# Reshaping a nanobody interface against a Modestobacter protein

A lone histidine sits among the leucines, alanines and arginines of a mostly helical patch on our target, a sulphate transporter/antisigma-factor antagonist from Modestobacter.

The target sequence, possibly one domain of the protein: MAVTCPVGPGGRPTGAEPVPRLLTDPVDASGPRTSQVTVGRQLVAGRAAEIHSVVDEALRTDPAVLRLRLHEVELFDAAGVGLLLRLQAQARRQGTDLVCSGPPRRLVAVLHRTGAVHLLTVVA

The starting nanobody: QVQLQESGGGLVQAGGSLRLSCVASGRFSPDELNVWFRQAPGKERKFVAAIFGAMTLDAESVKGRFTISRDNAKNTVHLQMNSLKPEDTAVYYCHSFTFNGLGDYWGKGTQVTVSS

Predicted starting complex, target first:
């Protein structure tokens, strides 16, 4: 008997936290070629490299549109907002339209306060 | 701490041009967002133009007439304002936000008055 269970109440492993990930299933073939990335819970400095890596993968197929899904974001900081602008610049350089979808209201407010909203495409 | 100083405002006739400058006391960072806002008396502050790296965007009301640019060697952001109209009359504010170090800096503003 050598193993204590690391699982908290309810038995669910802690590895279920939403992480940055590429959507692997085709969504709809009727529109422009679209890649989708879900950012996960944290849009922060500590996650920037991981998020960037997933976006690089999504951009490798040269999509017409990259949808960056922000609906799972619960934590963000100024570096995370700056990352959105850098990803926009990257997508623009290869002719891909970046669309930020579903940001929480607090993130929308910061995008307006900083002026970053004007350099991004933000949808519900 | 970064301080911003606007200059280049003044009185100009409709159809004329002005070039606003915003000089920073420190060097702009590579991932710095620079924005021009304007505020007419009794009105809300409104977005005019933004620059981040090579990306720029102008408000629809000034598109084709105003151009934002940045000279990193001189730590200066410019707003070239052409074909000025009386409705462009406002105090113009330079804003800088750095995403590395959480800086949020405002200039004191420069008055632009466009007479008909």
């Amino acid at each position: 008997m050598a193993v204590t269970c690391p699982v908290g109440p309810g038995g669910r492993p802690t590895g279920a936290e939403p992480v940055p990930r590429l959507l692997t299933d085709p969504v709809d073939a009727s529109g422009p070629r679209t890649s989708q990335v879900t950012v996960g819970r944290q849009l922060v400095a500590g996650r920037a490299a991981e998020i960037h890596s997933v976006v690089d993968e999504a951009l490798r197929t040269d999509p017409a549109v990259l949808r960056l899904r922000l609906h799972e974001v619960e934590l963000f900081d100024a570096a995370g907002v700056g990352l959105l602008l850098r990803l926009q610049a990257q997508a623009r350089r290869q002719g891909t339209d970046l669309v930020c979808s579903g940001p929480p209201r607090r993130l929308v407010a910061v995008l307006h306060r900083t002026g970053a909203v004007h350099l991004l495409t933000v949808v519900a | 701490q970064v301080q911003l100083q606007e200059s280049g405002g003044g009185l100009v006739q409709a159809g004329g041009s002005l070039r606003l400058s915003c000089v920073a006391s420190g060097r702009f960072s590579p991932d710095e967002l620079n924005v021009w806002f304007r505020q007419a008396p009794g009105k809300e502050r409104k977005f005019v133009a933004a620059i981040f790296g090579a990306m720029t965007l102008d408000a629809e009301s000034v598109k084709g007439r105003f151009t934002i640019s940045r000279d990193n060697a001189k730590n200066t952001v410019h707003l070239q304002m052409n074909s000025l109209k009386p409705e462009d009359t406002a105090v113009y504010y330079c804003h800088s936000f750095t995403f590395n170090g959480l800086g949020d800096y405002w200039g004191k503003g420069t008055q632009v008055t466009v007479s008909s």

Structures and outcomes alike are computed, not measured, with each effect drawn from comparing modelled interfaces. Every variant is built on the reference, the best design so far, and judged against it. Mutations are always the binder's, and numbering is sequential rather than by an antibody scheme.

Initially, the binder's CDR2 loop meets that histidine, target His118, and the helix bearing Leu85. CDR1 forms a salt bridge to target Arg86, and CDR3 forms another to target Arg113.

## 1. L33W + T56L + L57V

What L33W + T56L + L57V produces is far weaker predicted binding. In the reference, Leu33 of CDR1 rests against target Gly115 and Ala116. In CDR2, Thr56 grazes target Arg92 and Leu119, and Leu57 meets target His118. The variant cannot be placed reliably. Tryptophan may be too bulky here, but its effect is not isolated.

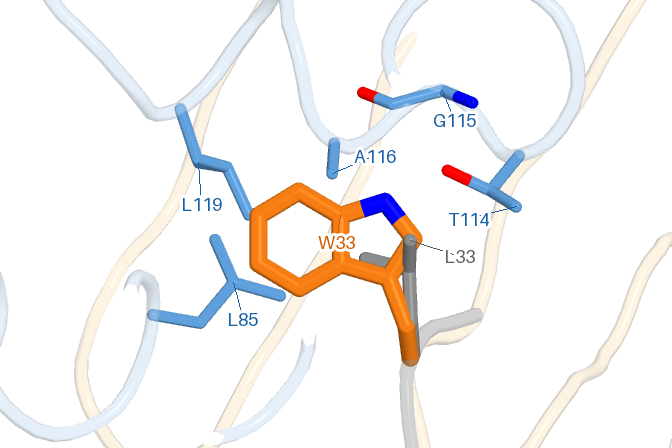
L33W overlaid on the reference pose near target Gly115 and Ala116, with the old side chain gray, the new one orange and target residues blue. The close-ups each come from a single predicted structure, whose polar contacts are dashed; the text goes by what most predictions agree on, which may be fewer bonds.

## 2. V35N + M55Y + F99Y

With V35N + M55Y + F99Y, the binder is expected to bind much less tightly. Its Val35 originally skims target Thr114 and Gly115, while its Met55 and Phe99 lie along the target helix spanning Ala78 to Arg92. No dependable pose emerges. Added bulk or buried polar groups could be responsible.

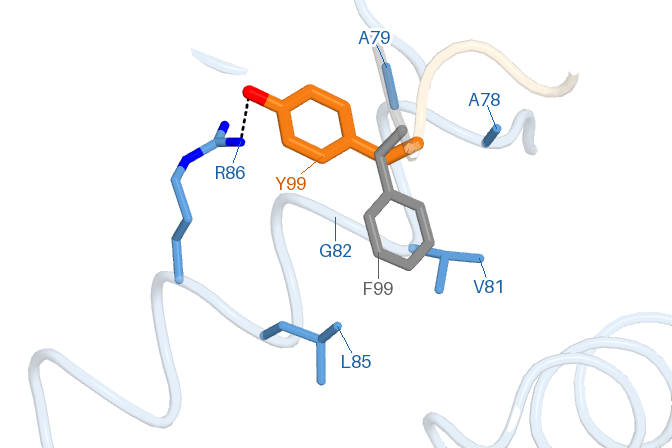
F99Y with target Ala78, Val81, Gly82 and Leu85.

## 3. M55L + F99T + D104M

Variant M55L + F99T + D104M, modelled against the target, gains affinity and becomes the reference. Binder Leu55 keeps methionine's contacts with target Gln88, Ala89, Arg92 and Leu119. In CDR3, the smaller Thr99 retains only target Gly82, while neighbouring Phe97 picks up target Val81. Binder Met104 trades the salt bridge for packing against target Arg113 and Thr114. No single mutation can take the credit, but a ring at position 99 appears dispensable.

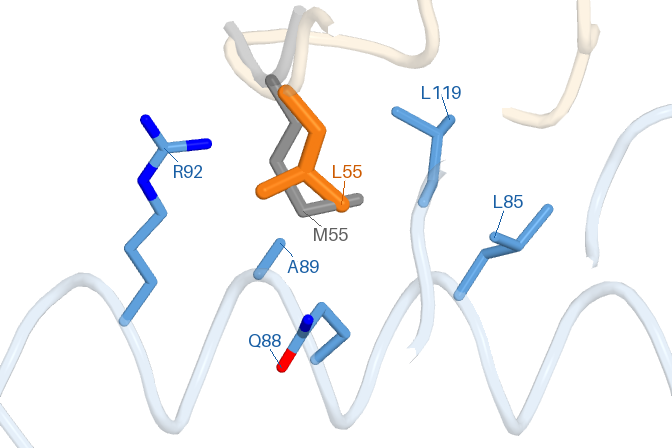
M55L with target Gln88, Ala89, Arg92 and Leu119.

## 4. L55P + L57P + G101L

It seems from the prediction that L55P + L57P + G101L binds less strongly than the reference. Binder Pro55 lets go of the helix, and binder Pro57 leaves target His118 and only brushes Leu119. The binder's Leu101 finds no lasting partner, and its Leu33 and Ala50 lose target Leu85 and Leu119, respectively. Proline restricts the backbone, so two may distort CDR2.

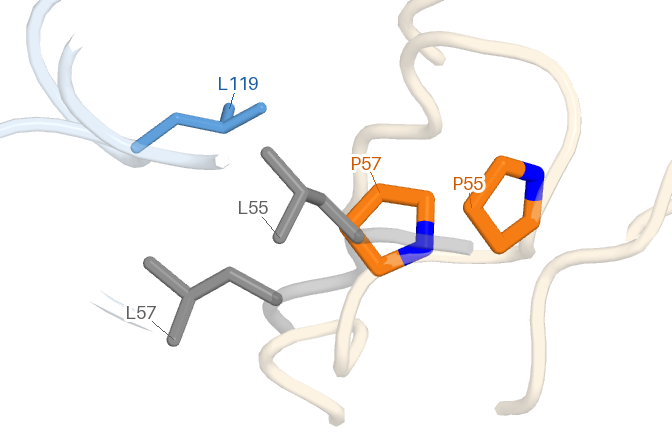
L55P + L57P near target Leu119, with the old binder overlaid on the new pose.

## 5. D31K + I51T + F97L

All told, D31K + I51T + F97L is predicted to bind more weakly. Binder Leu97 keeps target Ala78 and Val81 but loses Thr114, which binder Phe37 now meets. Binder Met104 shifts from target Arg113 to Val110. The binder's Lys31 loses a faint contact with target Arg86, while its Thr51 still grazes target Leu119. Either the missing ring or a positive charge near arginine could contribute.

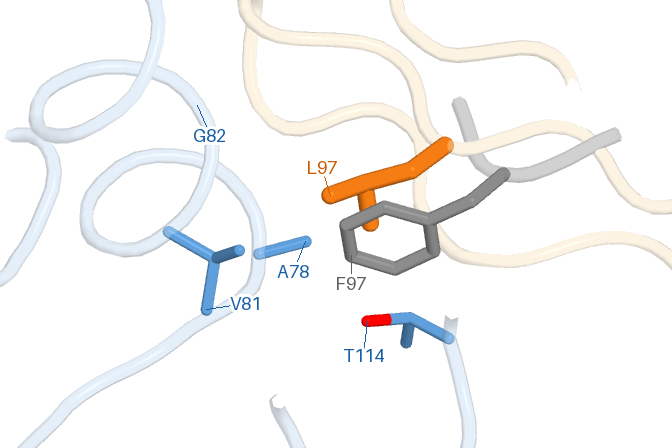
F97L with target Ala78, Val81, Gly82 and Thr114.

## 6. F52L

It would seem that F52L leaves computed affinity far lower. Phe52 in CDR2 lies against target Leu85 and Arg86, and with leucine the binder has no convincing placement. Hydrophobicity alone is apparently insufficient: a flat ring may cover this helix face as a short, branched chain cannot.

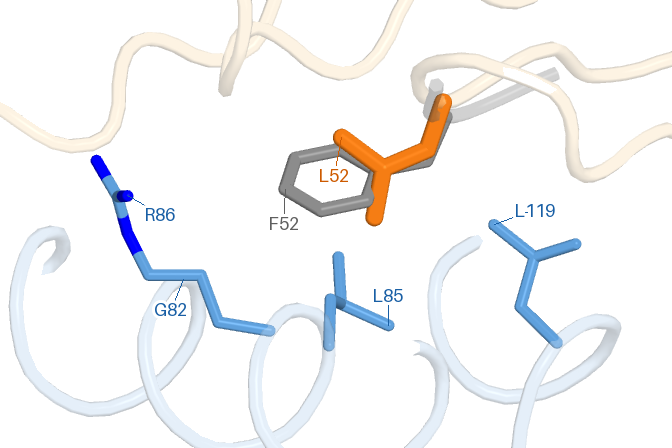
F52L with target Gly82, Leu85, Arg86 and Leu119.

## 7. L33Y

What L33Y produces in the model is much weaker binding. The reference's Leu33 nestles among target Leu85, Thr114, Gly115 and Ala116, whereas the variant's pose is uncertain. Glycine and alanine let a side chain approach the target backbone closely, probably leaving little room for a long, rigid tyrosine.

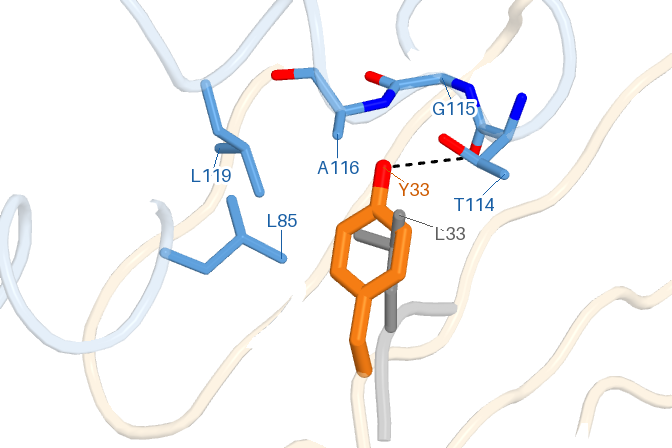
L33Y with target Leu85, Thr114, Gly115 and Ala116.

## 8. G101T + L102W + M104E

With G101T + L102W + M104E, the binder is expected to bind more tightly, and all three mutations carry forward. Binder Leu102 has no persistent contact, but Trp102 reaches target Met1, Val3, Phe76, Asp77, Ala78 and Val110, and hydrogen-bonds to the Met1 backbone. Binder Glu104 restores the salt bridge to target Arg113, while binder Thr101, like glycine, only skims target Ala78. Both the broad ring and the charge pair plausibly help.

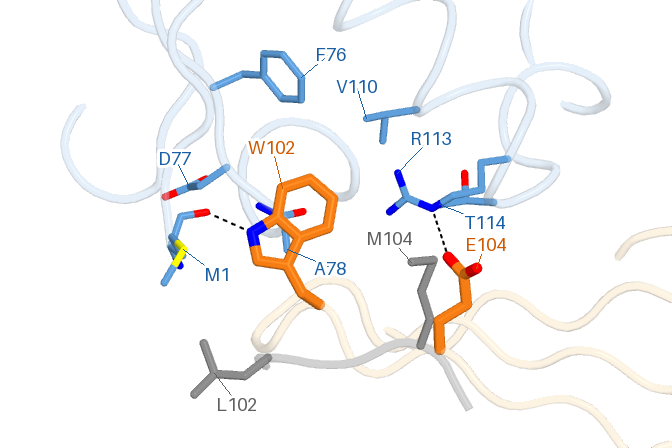
L102W + M104E with target Met1, Phe76, Asp77, Val110 and Arg113.

## 9. L33I + F52I + F97L

Variant L33I + F52I + F97L shows a large loss in predicted affinity. The binder docks differently: its Ile33 moves to target Ala78, its Ile52 leaves target Leu85 and Arg86 for Ala78, Val81 and Thr114, and its Leu97 meets target Arg113. All three stay hydrophobic, suggesting that side-chain shape helps specify the pose.

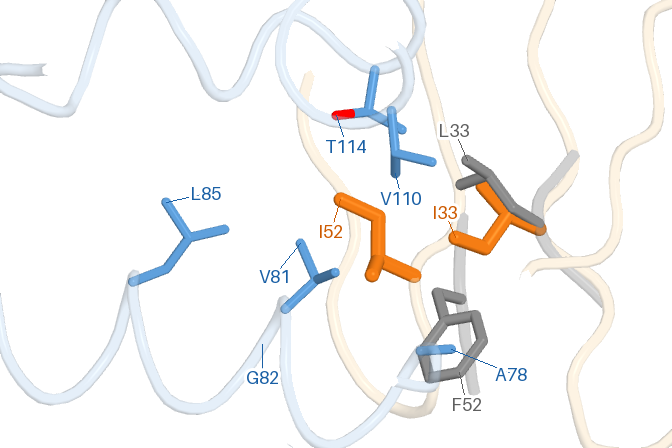
F52I + L33I near target Ala78, Val81 and Thr114, with the old binder overlaid on the new pose.

## 10. I51V + F52G + F97Y

It seems that I51V + F52G + F97Y, as modelled, binds far less strongly than the reference. Glycine removes the ring covering target Leu85 and Arg86, and tyrosine adds a hydroxyl to the ring beside target Val81 and Thr114. There is no trustworthy pose to inspect, but F52L suggests that losing binder Phe52 could suffice.

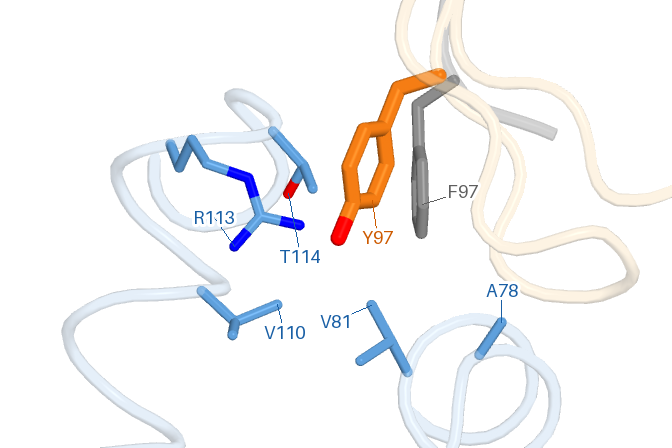
F97Y overlaid on the reference pose near target Val81 and Thr114.

## 11. W102F

All told, the W102F variant is computed to bind more weakly. Phenylalanine keeps target Asp77 and Ala78 but loses Met1, Val3, Phe76 and Val110, along with the hydrogen bond. This isolates a contribution from binder Trp102, probably through its larger surface and perhaps its ring NH.

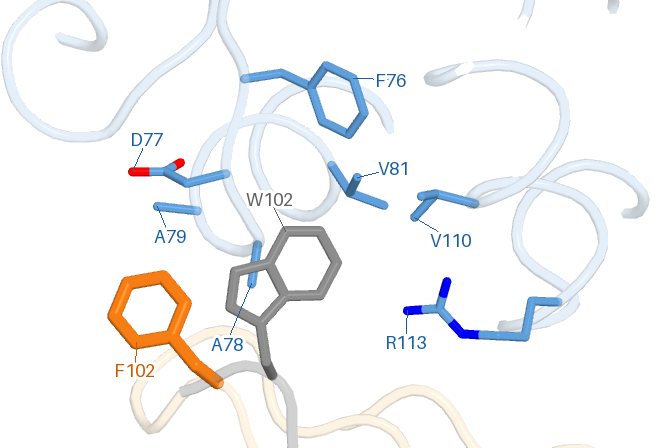
W102F with target Phe76, Asp77, Ala78 and Val110.

## 12. L33H + F52V + W102I

It would seem that L33H + F52V + W102I leaves predicted affinity much lower. A polar ring replaces the leucine beside target Ala116, and small branched chains replace the aromatics facing target Arg86 and Phe76. No reliable pose results. Each position is sensitive on its own, so all three may contribute.

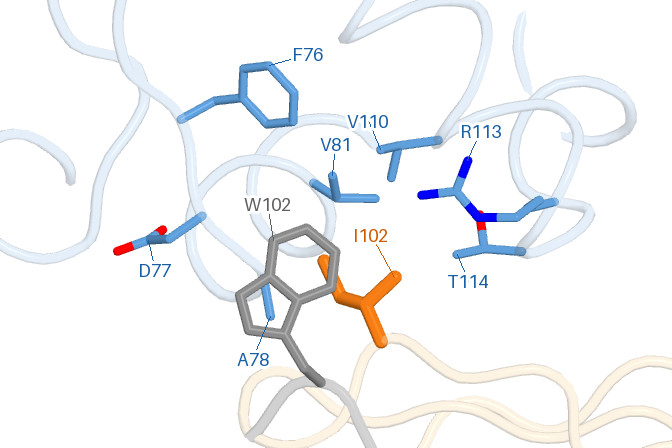
W102I with target Phe76, Asp77, Ala78 and Val110.

## 13. L57N

What L57N produces is tighter predicted binding, making this the new reference. Where binder Leu57 simply leans on target His118, Asn57 hydrogen-bonds to that residue's backbone. The side chains are similar in size, so the gain likely comes from offering a polar partner to an accessible backbone group.

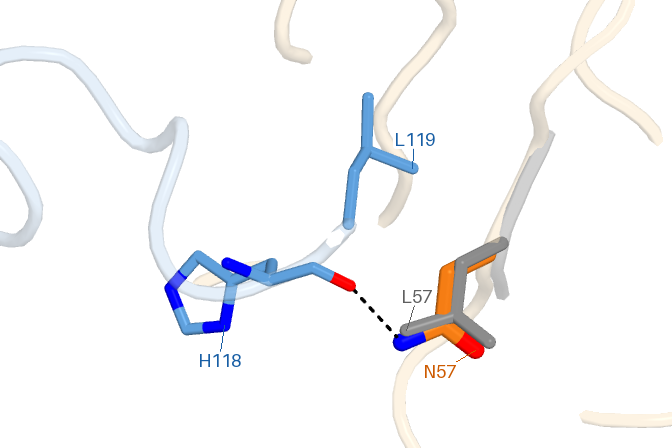
L57N with target His118 and Leu119.

## 14. T101I

With T101I, the binder is expected to bind about as tightly, so the reference keeps threonine. Either side chain only brushes target Ala78, which may explain the indifference. Binder Leu33 and Phe97 gain contacts with target Leu85 and Ala78, respectively, without evident benefit.

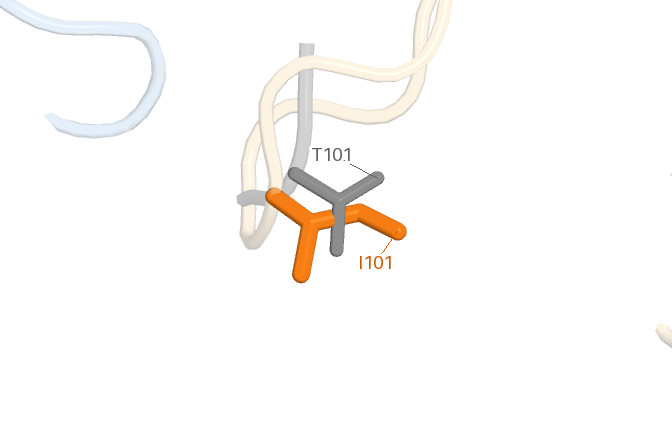
T101I, with no target residue near enough to draw.

## 15. F52M

Variant F52M, modelled against the target, loses affinity. Methionine holds target Leu85 but not Arg86, and binder Leu33 shifts from target Thr114 to Leu119. A flexible chain may mimic part of the ring better than leucine does, while still lacking a flat face to lay against arginine.

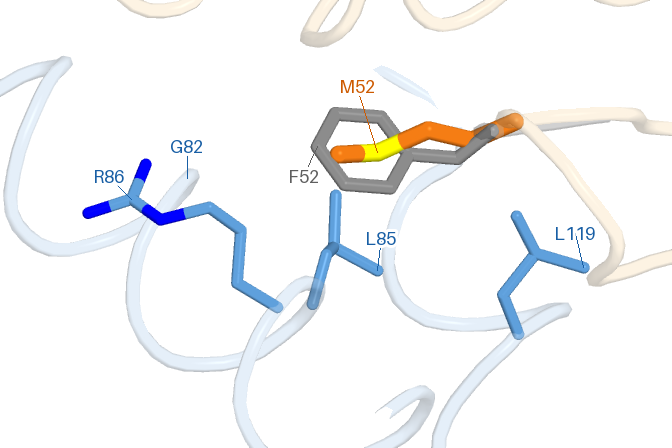
F52M with target Gly82, Leu85, Arg86 and Leu119.

## 16. L33N + A50P + F52T

It seems from the computation that L33N + A50P + F52T binds far less strongly than the reference. Beforehand, the binder's Leu33 touches target Thr114 and Ala116, its Ala50 target Leu119, and its Phe52 target Leu85 and Arg86. The variant has no credible pose. Polar replacements probably spoil this packing, and proline may disturb the backbone.

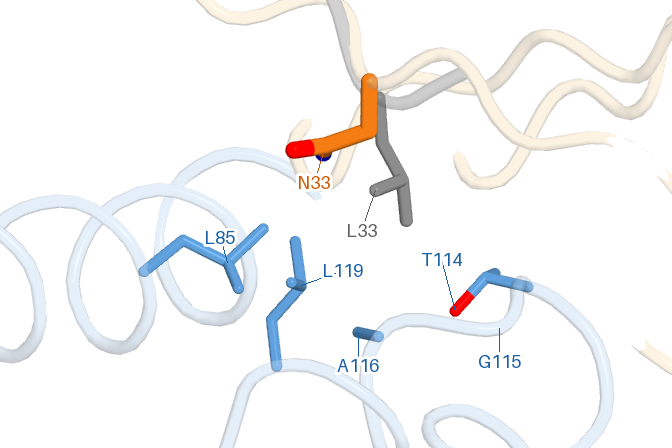
L33N overlaid on the reference pose near target Thr114, Gly115 and Ala116.

## What this target wants

The best design is variant 13, carrying M55L + L57N + F99T + G101T + L102W + D104E relative to the start. Its interface is confidently modelled, and it is predicted to bind far more tightly than the starting nanobody.

Its sequence: QVQLQESGGGLVQAGGSLRLSCVASGRFSPDELNVWFRQAPGKERKFVAAIFGALTNDAESVKGRFTISRDNAKNTVHLQMNSLKPEDTAVYYCHSFTTNTWGEYWGKGTQVTVSS

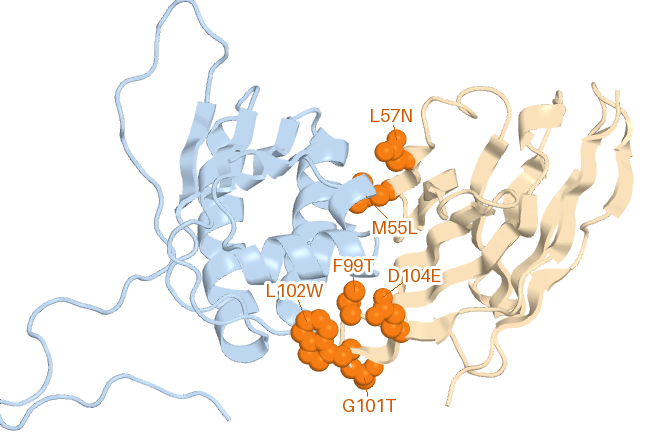
The whole final complex, with the target pale blue, the binder pale orange and side chains that differ from the start as orange spheres.

The predictions most clearly favor four binder residues: Phe52 against target Leu85 and Arg86, Leu33 beside target Thr114 and Ala116, Trp102 across target Phe76, Asp77, Ala78 and Val110, and Asn57 bonded to the target His118 backbone. The tryptophan's bond to target Met1 is absent from the final model, so its packing looks more dependable.

With less direct support, they favor leucine at binder position 55, phenylalanine at 97, and acidic residues at 31 and 104 facing target Arg86 and Arg113. Threonine suffices at binder position 99, whose backbone hydrogen-bonds to that of target Ala79, and position 101 accepts threonine or isoleucine.

They argue against replacing the ring at binder position 52, putting a bulky aromatic at 33 or shrinking 102 and, more tentatively, against introducing prolines into CDR2.